# Mutating a nanobody against a Cytophagia acyl-CoA-binding protein

A site that mixes exposed backbone, charged side chains and hydrophobic patches poses a chemical problem: a binder must cover the nonpolar surface while replacing the hydrogen bonds that polar groups lose with water. The acyl-CoA-binding protein from Cytophagia presented such a site, formed mainly by helices and a connecting loop.

Target sequence: MSLQDTFENAVKSAHSLNDRPSNDNLLKMYGLYKQATEGDNNEEPPGGFDFKAAAKHNAWKKLEGTSKEDAMTQYIDLIEQLKSA

Starting nanobody: QVQLQESGGGLVQAGGSLRLSCAASGITFNSLALAWYRQTPGKQRERIAIINSEGKAKYVDSVKGRFTISRDDAKNTMYLQMNSLIPEDTAVYYCNLRRISLGTVTEFWGRGTQVTVSS

Here is the predicted structure of the unmutated complex.
Amino acid sequence: MSLQDTFENAVKSAHSLNDRPSNDNLLKMYGLYKQATEGDNNEEPPGGFDFKAAAKHNAWKKLEGTSKEDAMTQYIDLIEQLKSA
Amino acid sequence: QVQLQESGGGLVQAGGSLRLSCAASGITFNSLALAWYRQTPGKQRERIAIINSEGKAKYVDSVKGRFTISRDDAKNTMYLQMNSLIPEDTAVYYCNLRRISLGTVTEFWGRGTQVTVSS
């Protein structure tokens, strides 16, 4: 099974995790997914008091320089960890 | 528009069995976590069983071995088989669908069905 196929299966599994992930893990999942699918975050930071949007922006931005393939691997590992809990 | 409808509740004597169903419209079950919750007056709603899209189920200790959650994604329906019922199982039972996507958790709830277990 290719890395891409394994990543796509992990994304499907992530939608139905038995235990609700912590807010920190939800942000990690978001950042890794965006890095894996879109690469580095080139979006403008959100303004104002939208702390959820800022947290999501930062979770992706801090992965700058991570290859798409490495982000896929990290995402897969995170989902396997969350499935085992 | 998403609608969830529970059925199969009612009055049953201790030791008896009931089978709850939850049918969905406006959403398909594929890739969703499906759960049953119950609530007694004055207490928080408690998740008692959950089943993921791969069919793996988890239960709280108080129902383990007595209750079985299952899903039929082709019929867009999930079930809770409740055996060996005891008066402490008396509650309103709710079906719940959950999706996790893009850092967001989205949940849908049914209106609930009453289960009453008499001694």

Every structure and outcome described here came from computation, with no experimental measurement. Residues are numbered sequentially along each chain, not by an antibody scheme.

Initially, the nanobody's three binding loops (CDR1 to CDR3) and framework Arg47 surrounded the target segment from His15 to Pro21, with CDR3 also reaching the helices. A script made each mutant from the incumbent, the best design at that point.

## N52S+V105A

Binder Asn52 in CDR2 lay against target Ser16 and Asn18, hydrogen-bonding to the latter through its backbone, while Val105 in CDR3 rested on target Arg20 and Leu26. The mutant was predicted to bind far worse. No reliable complex emerged, so neither shortened side chain could be singled out.

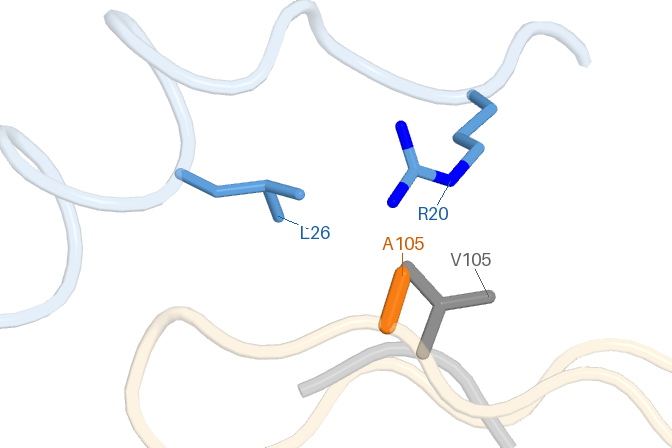
V105A beside target Arg20 and Leu26, with the old side chain gray, the new one orange and target residues blue. Only one of the repeated predictions is pictured each time, with dashes for its possible hydrogen bonds; the description keeps to bonds found in a majority of the models.

## S53D+G103L

Binder Ser53 in CDR2 hydrogen-bonded to target Ser16, and Gly103 in CDR3 grazed target Leu26, Tyr30 and Lys52. The calculation disfavored the pair. Asp53 kept the bonding, and Leu103 contacted target Leu26, Leu27, Tyr30 and Lys56, but binder Leu102 lost its backbone hydrogen bond to target Lys56. Added bulk may have displaced the loop.

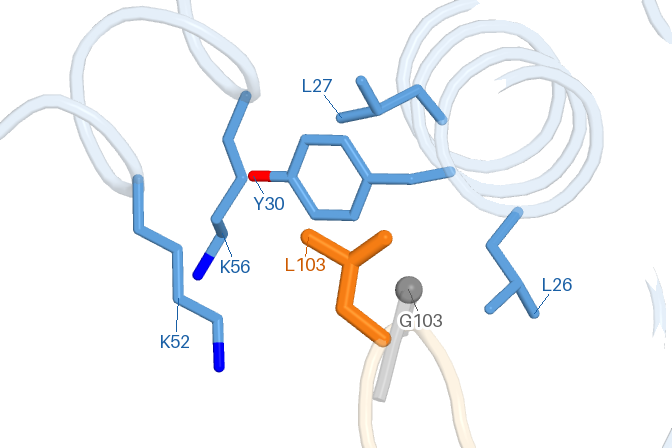
G103L with target Leu26, Leu27, Tyr30, Lys52 and Lys56.

## S31L+A33M

In CDR1, Ser31 brushed target His15 and Ser16, and Ala33 sat against that serine. This mutant was expected to be a much weaker binder. It could not be placed reliably, perhaps because one or both larger side chains crowded the end of the target helix.

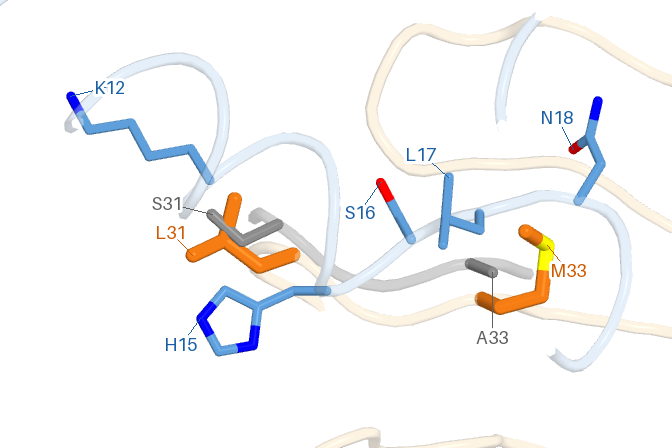
S31L+A33M near target His15, Ser16, Leu17 and Asn18.

## E54D

Binder Glu54 in CDR2 formed a hydrogen bond with target Ser13. The aspartate mutant was inferior by the score. Asp54 hardly reached the serine, suggesting that the same charge on a side chain one methylene shorter could not sustain the bond.

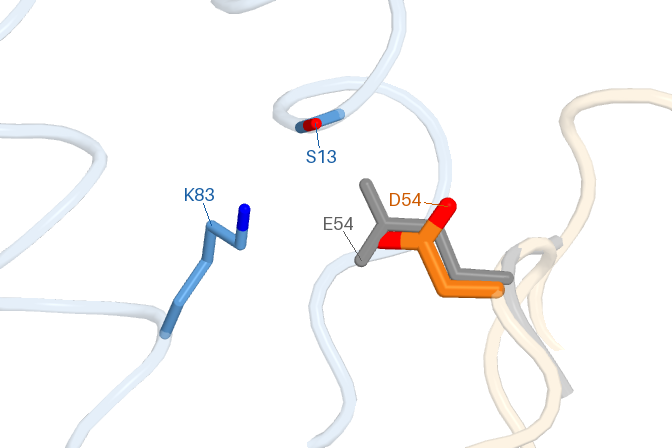
E54D with target Ser13 and Lys83.

## S53A+T104D

Binder Ser53 bonded to target Ser16 through both backbone and hydroxyl, while Thr104 in CDR3 made marginal contact with target Lys52 and Lys56. The pair was predicted to bind better and became the incumbent. Ala53 kept only the backbone bond, and Asp104 formed salt bridges with both lysines. Charge pairing probably explained the gain, although neither mutation was tested alone.

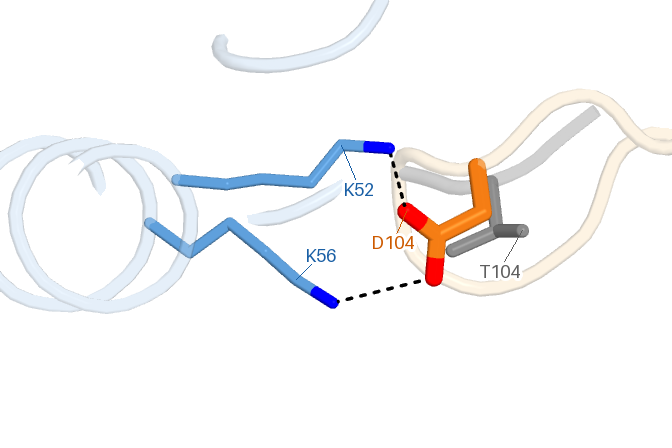
T104D with target Lys52 and Lys56.

## A33L+S101T

Binder Ala33 abutted target Ser16, and Ser101 in CDR3 skimmed target His15. These mutations were predicted to destabilize the complex. Thr101 remained peripheral, and Leu33 additionally reached target Asn18. However, binder Asn52 lost its packing on target Ser16 and its backbone bond to Asn18, and binder Lys58 no longer lay against that asparagine. The leucine may have pushed its neighbors aside.

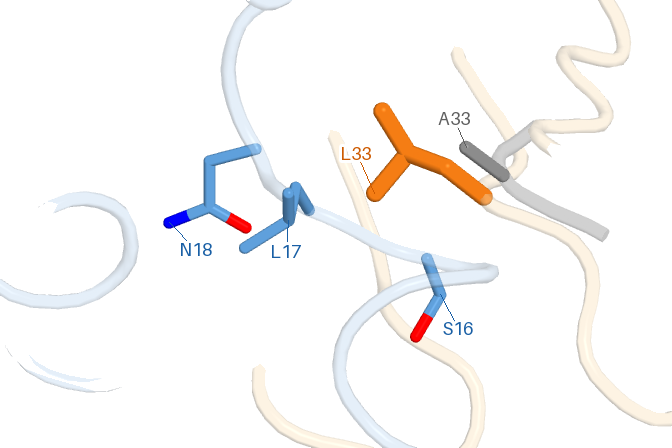
A33L with target Ser16, Leu17 and Asn18.

## I50V+I100L

Binder Ile50 in CDR2 touched target Asn18. Ile100 in CDR3 nestled among target His15, Leu17 and Pro21, sharing a backbone-to-backbone hydrogen bond with the histidine. The mutant was predicted to bind worse. Val50 kept its contact, whereas Leu100 retained packing and a hydrogen bond at His15 but lost the backbone pairing and both other partners. Isoleucine's branching probably fitted this spot better.

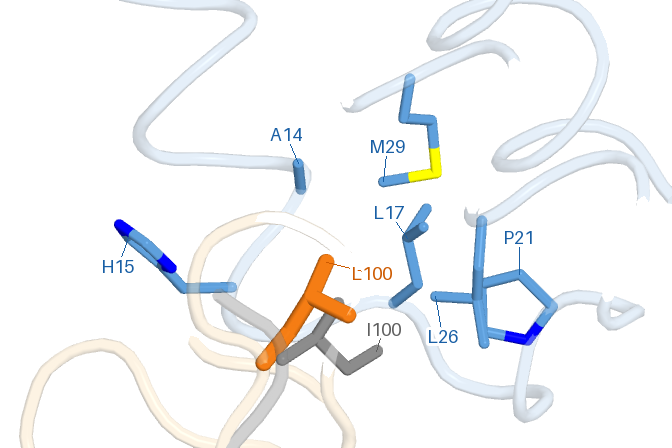
I100L among target His15, Leu17, Pro21 and nearby residues.

## V105Q

Binder Val105 covered target Arg20 and Leu26. Glutamine was strongly disfavored by the calculation, and no dependable pose was found. Together with the earlier alanine-containing mutant, this suggested a need for a nonpolar side chain of about valine's size.

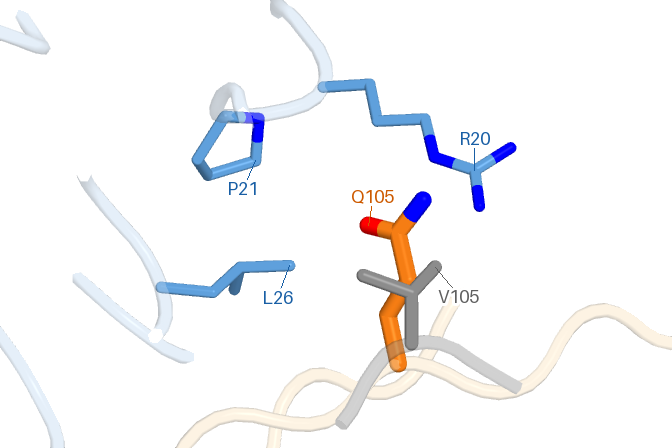
V105Q with target Arg20, Pro21 and Leu26.

## A33D+R98K

Binder Ala33 contacted target Ser16, while Arg98 in CDR3 hydrogen-bonded to the backbone of target Leu17 and Asn18. The mutant was far inferior by the score, and its placement was uncertain. Lysine may not have reproduced arginine's broad array of hydrogen-bond donors, or aspartate may have buried an unpaired charge.

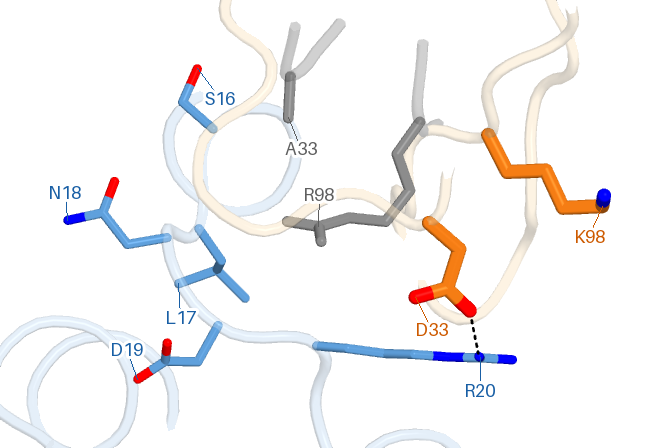
A33D+R98K along target Ser16 to Arg20.

## R98H+I100N

Binder Arg98 held the target loop's backbone, and Ile100 lay against target His15, Leu17 and Pro21. A much weaker binder was expected from replacing both. No trustworthy contacts were available, but histidine's shorter reach and asparagine's polarity were both plausible causes.

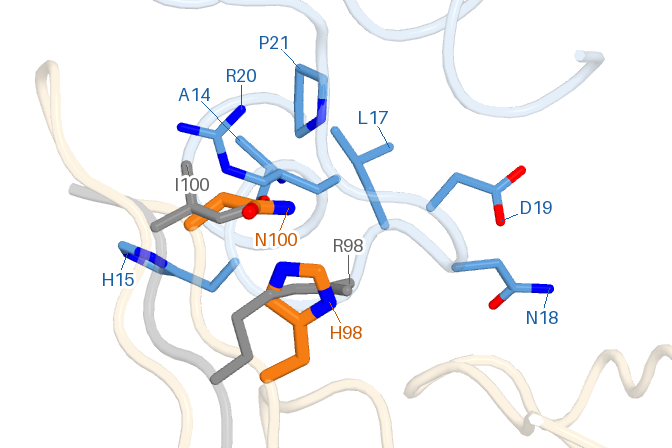
R98H+I100N with target His15 and the loop from Leu17 to Pro21.

## S31R+R98G

Binder Ser31 lightly touched target His15 and Ser16, while Arg98 bonded to target Leu17 and Asn18. The pair was predicted to destabilize the complex severely and gave no convincing pose. Glycine offered no side-chain donors, and an arginine added in CDR1 apparently did not compensate.

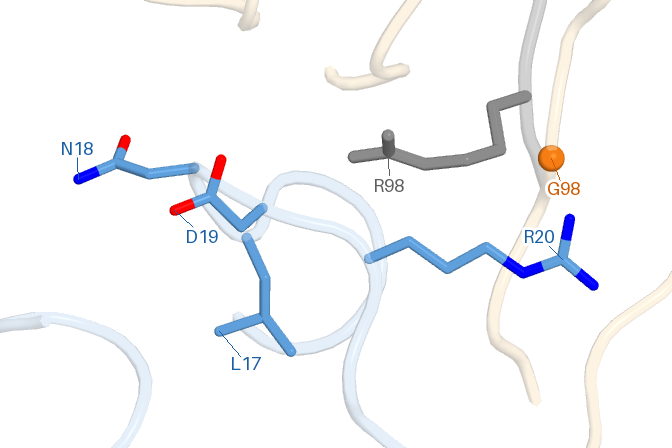
R98G with target Leu17, Asn18, Asp19 and Arg20.

## S31T+G103D

Binder Ser31 bordered target His15 and Ser16, and Gly103 scarcely met target Leu26, Tyr30 and Lys52. The calculation strongly disfavored this mutant. Thr31 stayed marginal, while Asp103 gained a backbone hydrogen bond to target Lys52 and a salt bridge with target Lys56. That second lysine lost its bonds to binder Leu102 and Asp104, so the new carboxylate may have competed with established partners.

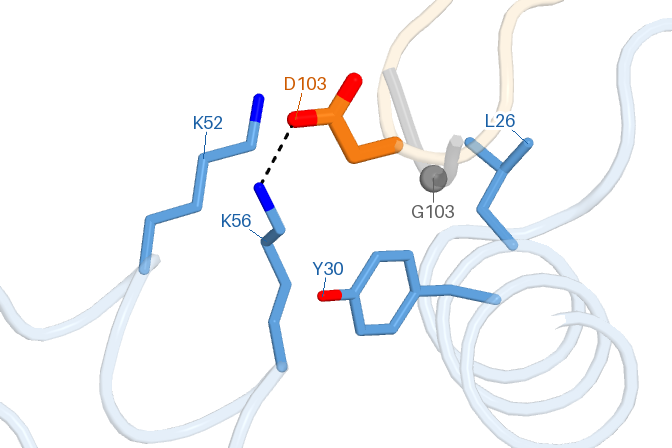
G103D with target Leu26, Tyr30, Lys52 and Lys56.

## F29D

Binder Phe29 in CDR1 had no persistent contact with the target. The mutant was expected to be a much stronger binder and became the incumbent. Asp29 had no persistent contact either, so the contacts did not explain the gain. An effect on loop conformation or overall charge remained possible.

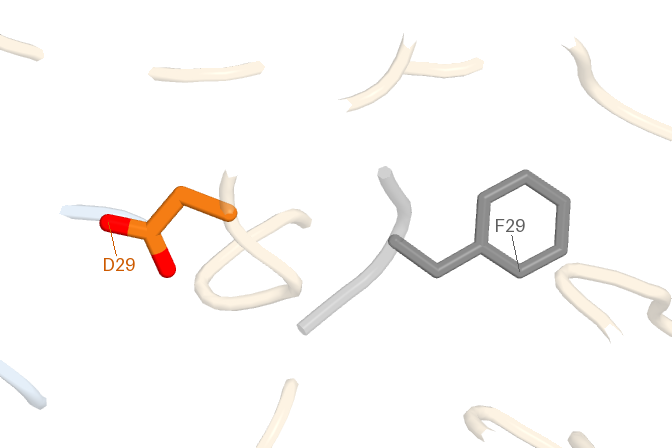
F29D, with the old binder laid onto the new pose and no target residue near enough to draw.

## L34M+S101E

Binder Leu34 in CDR1 made no consistent target contact, and Ser101 only grazed target His15. The pair was superior by the score and was carried forward. Met34 remained disengaged, Glu101 settled against His15, and binder Lys58 gained a hydrogen bond to the backbone of target Ala85. These contacts may have helped, but the mutations' contributions were not separated.

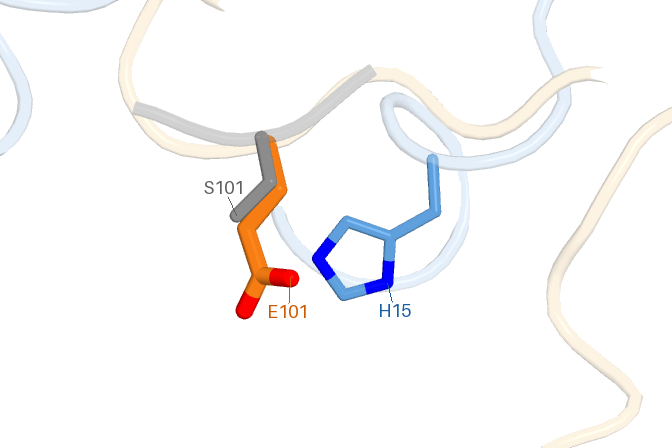
S101E beside target His15.

## K56H+L102M

The binder's own Lys56, in CDR2, bonded through its backbone to target Asn18. Leu102 in CDR3 leaned on target Tyr30 and Tyr33, with a backbone bond to target Lys56. Predicted binding was essentially unchanged, and the incumbent was retained. Both replacements preserved these contacts, plausibly because backbone bonds need no particular side chain and methionine is also hydrophobic.

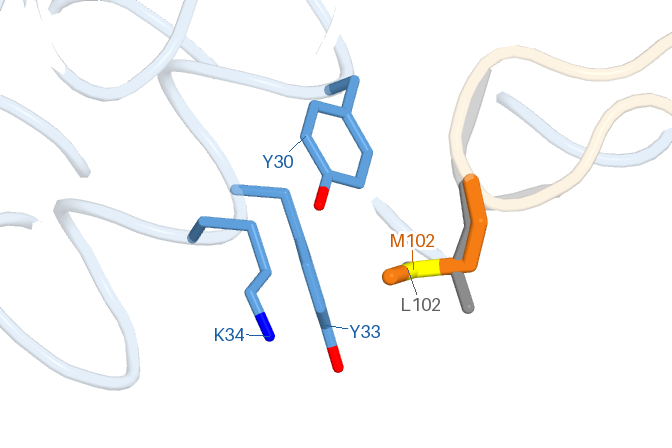
L102M with target Tyr30, Tyr33 and Lys34.

## R98V+G103S

Binder Arg98 bonded to the target loop's backbone and lay along target Arg20, while Gly103 brushed target Leu26, Tyr30 and Lys56. The mutant was predicted to bind far worse and lacked a reliable pose. Every mutant replacing Arg98 shared this result, which implicated the arginine, although each carried a second mutation.

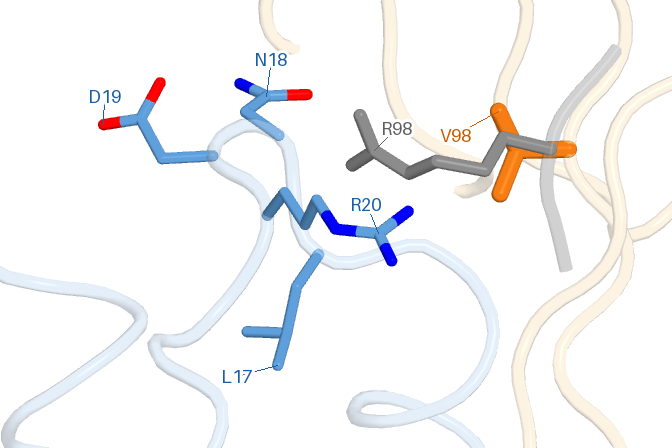
R98V laid onto the earlier design's pose, with target Leu17 to Arg20.

## The combination F29D+L34M+S53A+S101E+T104D

The best design was the incumbent established by L34M+S101E, which also carried S53A+T104D and F29D. It was predicted to bind far better than the starting nanobody, with a confidently modelled interface.

Final sequence: QVQLQESGGGLVQAGGSLRLSCAASGITDNSLAMAWYRQTPGKQRERIAIINAEGKAKYVDSVKGRFTISRDDAKNTMYLQMNSLIPEDTAVYYCNLRRIELGDVTEFWGRGTQVTVSS

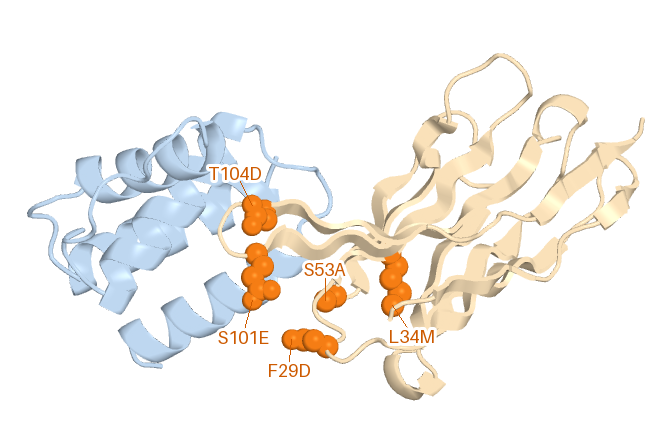
The final complex, with the target pale blue, the binder pale orange and side chains that differ from the start as orange spheres.

## What the predictions favored at this site

At the target loop, the predictions favored long, basic binder side chains: Arg98 for the backbone of target Leu17 and Asn18, accompanied by the untested Arg47 and Lys58 at target Asp19. Nonpolar packing came from binder Ile100 against target Leu17 and Pro21, Val105 against target Leu26, and leucine or methionine at 102 against the target tyrosines.

Acidic binder residues were favored in particular places: Asp104 between target Lys52 and Lys56, Glu54 reaching target Ser13 and Lys83, and possibly Glu101 beside target His15. Asp29 was strongly favored without any steady contact.

Designs fared worse in the calculation when they enlarged binder Ala33, shortened Glu54, or replaced Arg98, Ile100, Gly103 or Val105, though only the effects at 54 and 105 were isolated. New contacts were generally best avoided when they came at the cost of existing bonds to target Asn18 or Lys56.